The target is an amidohydrolase from Planctomycetota.

Target sequence: MVEANDVERRITEELAHAWMVRTFVKHSPEAEDFPELMQVVRTIFDCSRAIEAREGNPEAMVAMLKKKLSKLRRAAEQFREDAPKASTHTNFVQAVISLDACIASLGRLAEVEIANLADSMGSADATPS

Starting antibody Fv, with VH and VL each numbered sequentially: VH: EVQLVQSGAEVKKPGESLKISCKASGYSSTYYWIGWVRQMPGKGLEWMGIIDVYNSDTRYSPSFQGQVTISADKSISTAYLQWSSLKASDTAMYYCARMGLFPNAFKYWGQGTLVTVSS VL: DIQMTQSPSSLSASVGDRVTITCQASQDIKYYINWYQQKPGKAPKLLIYDVDDLETGVPSRFSGSGSGTDFTLTISSLQPEDIATYYCQQMTYGLEMTFGQGTKVEIK

Structures and outcomes alike are computed rather than measured, with the effect of each swap inferred from how a predicted interface scores.

## Round 1: VH 100, VH 102 and VL 49

The first round puts serine in place of Gly100 and leucine in place of Phe102 in CDR-H3 of VH, and histidine in place of Tyr49 in the VL framework. The variant ranks lower than the starting design. Neither has a reliably predicted binding mode, so there are no contacts to compare. The swaps reduce backbone freedom at one position and shrink two large aromatic side chains, but their effects cannot be separated.

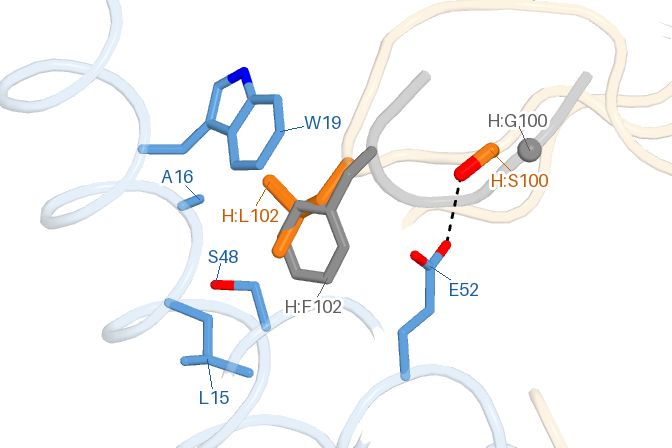
Leucine in place of VH Phe102 and serine in place of VH Gly100, with old side chains gray, new ones orange, and target Leu15, Ala16, Trp19, Ser48 and Glu52 blue. In every panel, a dashed line is a polar contact in that particular model; the discussion ignores those that don't recur across predictions.

## Round 2: VH 28, VH 101 and VL 56

VH takes alanine in place of Ser28 in CDR-H1 and asparagine in place of Leu101 in CDR-H3, while VL takes arginine in place of Thr56 in CDR-L2. This combination is inferior to the start by the score. It removes a hydroxyl, makes a hydrophobic position polar and adds a positive charge. The antibody's placement remains uncertain, and no single swap can be blamed.

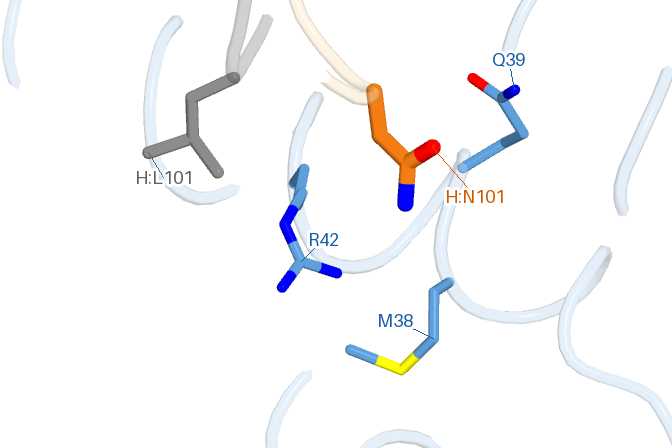
Asparagine in place of VH Leu101, with the old binder laid onto the new pose and target Met38, Gln39 and Arg42 drawn.

## Round 3: VH 100

Isoleucine in place of VH Gly100, on its own, is expected to reduce affinity. No dependable contacts are available to explain this. Both serine and isoleucine have now appeared here in lower-ranked variants, which may mean that CDR-H3 needs the flexibility or small size of glycine.

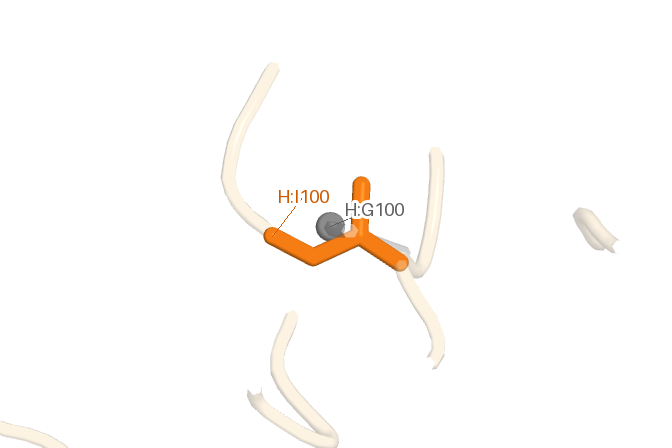
Isoleucine in place of VH Gly100, with the old binder laid onto the new pose and no target residue close enough to draw.

## Round 4: VL 49

With tryptophan in place of Tyr49 in the VL framework, the design ranks lower than the start. The swap keeps an aromatic side chain but enlarges it and gives up the hydroxyl. Together with the histidine of round 1, it hints that aromatic character alone is insufficient here, although the binding mode is still unresolved.

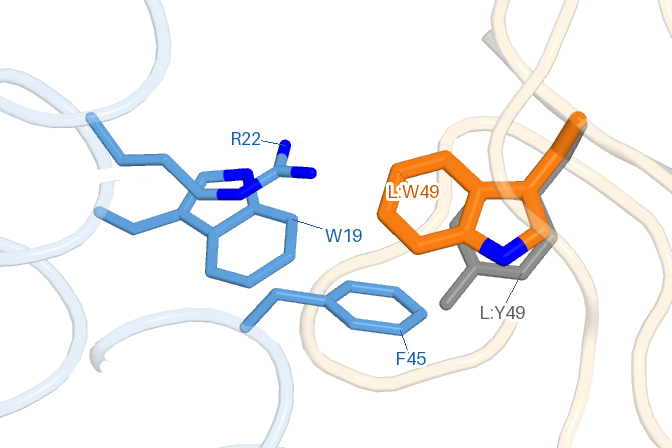
Tryptophan in place of VL Tyr49, shown with target Trp19, Arg22 and Phe45.

## Round 5: VL 53

Lysine in place of VL Asp53, in CDR-L2, gives a design inferior by the score. A short acidic side chain becomes a long basic one. Neither version docks convincingly, so the charge reversal cannot be tied to a particular partner on the target.

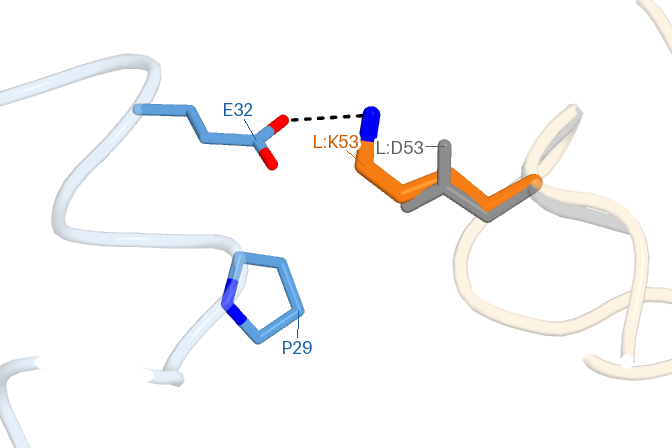
Lysine in place of VL Asp53, with the old binder laid onto the new pose and target Pro29 and Glu32 drawn.

## Round 6: VL 53

Asparagine in place of VL Asp53 also ranks lower than the start. It keeps nearly the same size and shape and can still form hydrogen bonds, but it is neutral. Contacts remain undefined, yet the comparison suggests that the negative charge itself is useful.

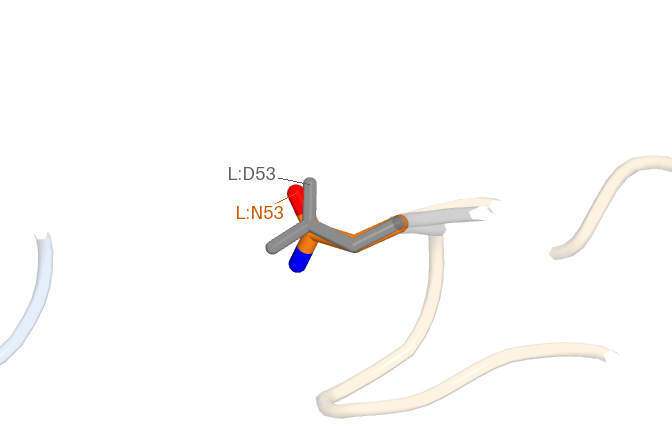
Asparagine in place of VL Asp53, with the old binder laid onto the new pose and no target residue within drawing range.

## Round 7: VL 54

Arginine in place of VL Leu54, the next residue in CDR-L2, leaves the ranking essentially unchanged. The placement stays uncertain. Tolerance of so different a side chain suggests that it matters little in this background. The starting design remains the best design so far.

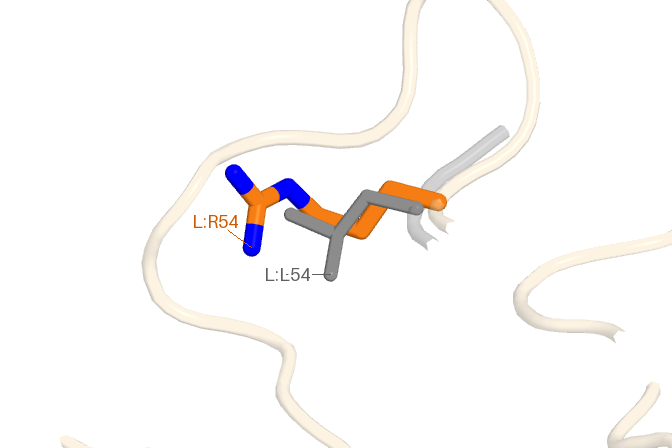
Arginine in place of VL Leu54, with no target residue near enough to show.

## Round 8: VL 53

Isoleucine in place of VL Asp53 is expected to reduce affinity relative to the start, and again yields no trustworthy complex. Basic, neutral polar and hydrophobic replacements have now all ranked lower. The simplest inference is that they share one defect, the loss of the carboxylate.

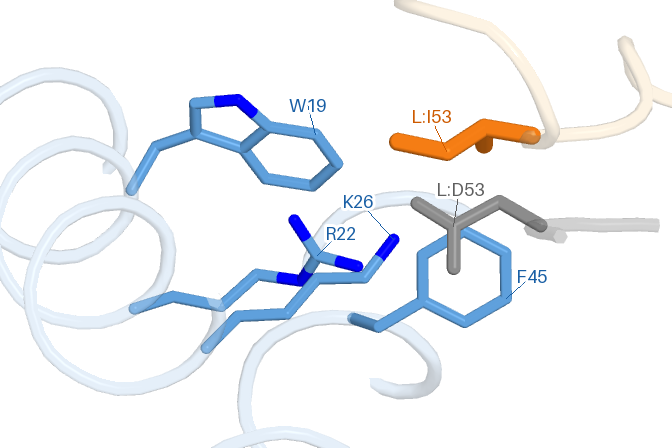
Isoleucine in place of VL Asp53, shown with target Trp19, Arg22, Lys26 and Phe45.

## Round 9: VH 54

Glycine in place of VH Tyr54, in CDR-H2, ranks far higher than the start and is carried forward as the best design so far. The complex now has a credible binding mode, yet Gly54 makes no consistent contact with the target. The gain is therefore likely to be indirect. Removing the bulky ring may relieve an obstruction, or glycine may let the loop adopt a more suitable shape.

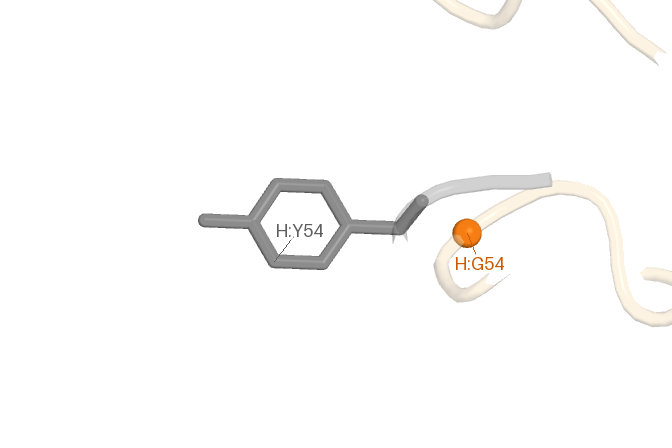
Glycine in place of VH Tyr54, with no target residue close enough to draw.

## Round 10: VH 28 and VH 57

This round puts threonine in place of VH Ser28 in CDR-H1 and asparagine in place of VH Asp57 in CDR-H2. The pair is far inferior to the best design so far by the score, and is discarded.

Beforehand, Ser28 only grazes target Glu55, and Asp57 has no lasting contact. Afterwards, the antibody can no longer be placed with confidence. These sparse contacts do not explain so large a drop, and neither swap is tested alone.

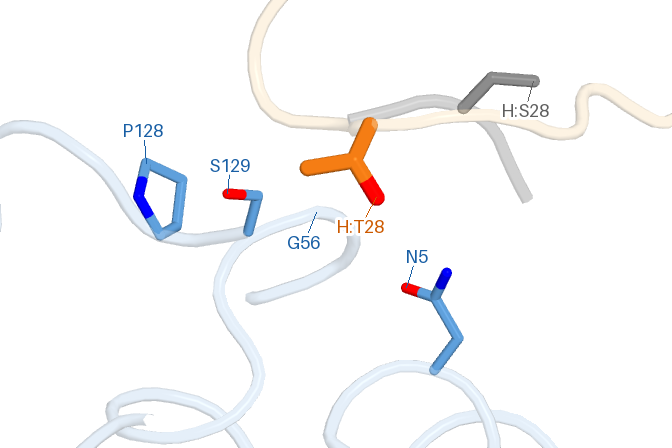
Threonine in place of VH Ser28, with the variant laid onto the earlier design's pose and target Asn5, Gly56, Pro128 and Ser129 drawn.

## Round 11: VH 107 and VL 31

Alanine in place of VH Lys107 in CDR-H3 is combined with histidine in place of VL Tyr31 in CDR-L1. The swaps are expected to enhance affinity greatly, and both join Gly54 in the best design so far.

Lys107 lies against target Arg49, bringing two positive charges together. Alanine makes only slight contact with that arginine and presumably relieves the repulsion. In VL, Tyr31 packs against target His27, whereas histidine keeps the packing and adds a hydrogen bond.

The surrounding contacts shift as well. VH Tyr108 now packs against target Arg49 while VH Pro103 ceases to, and VH Phe102 gains contact with target Thr12. Each swap has a plausible benefit, but the credit cannot be divided between them.

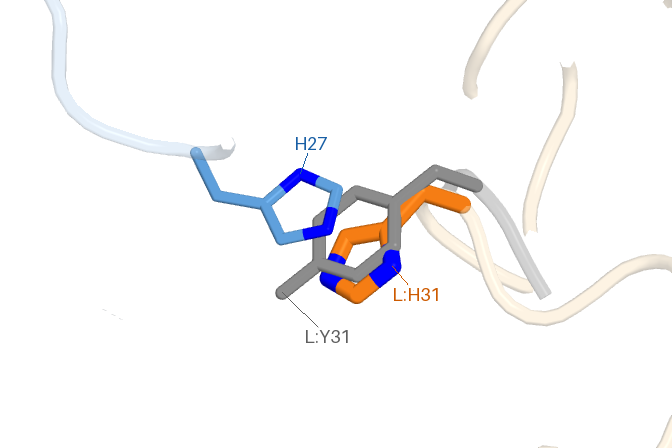
Histidine in place of VL Tyr31, shown with target His27.

## Round 12: VH 108 and VL 50

With arginine in place of VH Tyr108 in CDR-H3 and serine in place of VL Asp50 in CDR-L2, the variant ranks far lower than the best design so far. Neither swap is kept.

Tyr108 both packs against target Arg49 and hydrogen-bonds to it. Arginine loses these interactions and merely brushes target Ala53, perhaps because a positive side chain is poorly suited to Arg49. Asp50 forms a salt bridge with target Lys26 and a hydrogen bond with target His27. Serine retains only the backbone hydrogen bond to Lys26. Either loss, or both, could account for the decline.

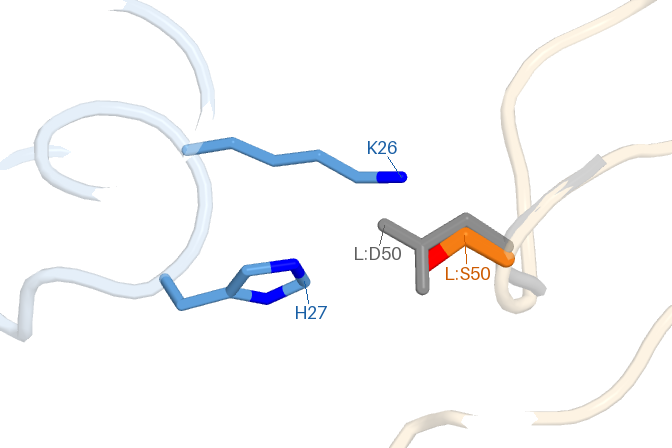
Serine in place of VL Asp50, shown with target Lys26 and His27.

## Round 13: VH 28 and VH 99

Threonine in place of VH Ser28 is paired here with leucine in place of VH Met99 in CDR-H3. The result is about level with the best design so far, which stays as it is.

Ser28 hydrogen-bonds to target Glu8 in this background, while threonine bonds to target Glu55 instead. Neither side chain at VH 99 engages the target consistently. Elsewhere, VH Ala107 gains a backbone hydrogen bond to target Arg49, VH Tyr108 gains packing and a hydrogen bond with target Glu52, and VH Tyr31 loses its packing against target Thr12. These exchanges appear to balance.

The tolerance of threonine here points toward Asn57 as the problem in round 10, though the differing backgrounds and accompanying swaps leave this uncertain.

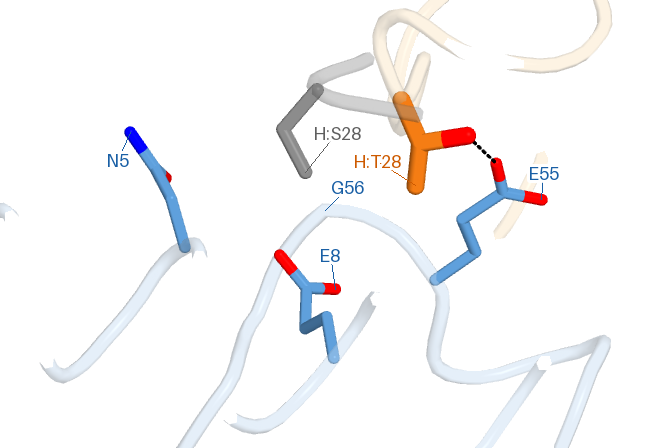
Threonine in place of VH Ser28, shown with target Asn5, Glu8, Glu55 and Gly56.

## Round 14: VH 53, VH 104 and VL 32

VH receives proline in place of Val53 in CDR-H2 and proline in place of Asn104 in CDR-H3, and VL receives histidine in place of Tyr32 in CDR-L1. This design is superior to the best design so far by the score, and all three swaps are kept.

Asn104 makes only marginal contact with target Trp19, whereas Pro104 packs against it. Proline's nonpolar ring suits the broad face of a tryptophan and may also stiffen the loop. VH 53 and VL 32 have no persistent target contacts before or after. Pro104 thus offers the most direct explanation, but indirect contributions from the other two cannot be excluded.

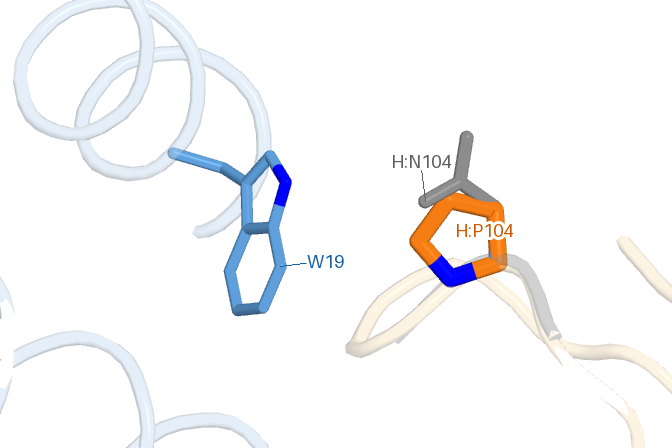
Proline in place of VH Asn104, shown with target Trp19.

## The resulting design

The design from round 14 is the best overall. It ranks far higher than the start and has a confidently predicted interface. It carries Pro53, Gly54, Pro104 and Ala107 in VH, and His31 and His32 in VL.

Final sequence: VH: EVQLVQSGAEVKKPGESLKISCKASGYSSTYYWIGWVRQMPGKGLEWMGIIDPGNSDTRYSPSFQGQVTISADKSISTAYLQWSSLKASDTAMYYCARMGLFPPAFAYWGQGTLVTVSS VL: DIQMTQSPSSLSASVGDRVTITCQASQDIKHHINWYQQKPGKAPKLLIYDVDDLETGVPSRFSGSGSGTDFTLTISSLQPEDIATYYCQQMTYGLEMTFGQGTKVEIK

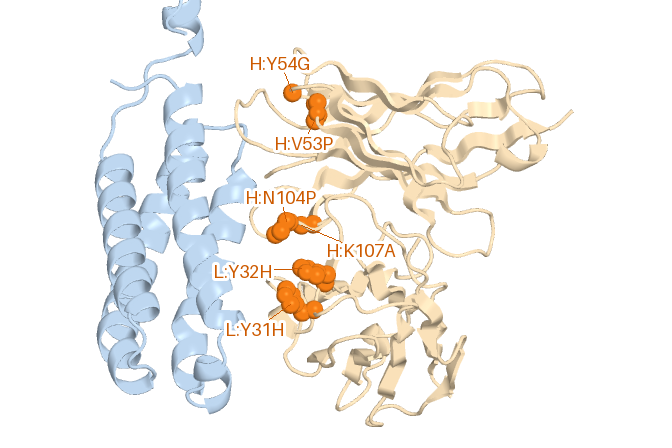
The whole final complex, with the target pale blue, the binder pale orange and side chains that differ from the start as orange spheres.

## What the predictions favor against this target

The predictions favor nonpolar rings against a largely hydrophobic patch on the target's helices. VH Phe102 packs against target Thr12, Leu15, Ala16, Trp19, Ser48 and Glu52. VH Pro103 and VL Tyr49 both cover target Trp19 and Phe45, while VH Pro104 adds to the packing on Trp19 and VH Tyr31 meets Thr12.

Around this patch, the target's basic residues call for acidic partners, particularly in CDR-L2. VL Asp50, Asp52 and Asp53 all form salt bridges with target Lys26. Asp53 also pairs with target Arg22, which in hindsight fits the lower ranking of all its replacements. Target Arg49 is met by a salt bridge from VL Glu55 and by packing and a hydrogen bond from VH Tyr108, with a small neutral residue favored at VH 107. Target His27 packs against VL His31 and hydrogen-bonds to VL Asp50.

Further salt bridges join VH Glu1 to target Arg54 and VH Arg98 to target Glu55, so a positive charge has a place where its partner is acidic. Backbone hydrogen bonds link VH Val2 to target Ala53, VH Leu101 and Phe102 to target Glu52, and VL Leu54 to target Arg42. That last bond fits the apparent indifference to the side chain at VL 54.

Finally, the predictions favor glycine over tyrosine at VH 54 and over isoleucine at VH 100, and tyrosine over tryptophan at VL 49. They argue against placing positive charge beside target Arg49 and against removing the carboxylates that face target Arg22 and Lys26.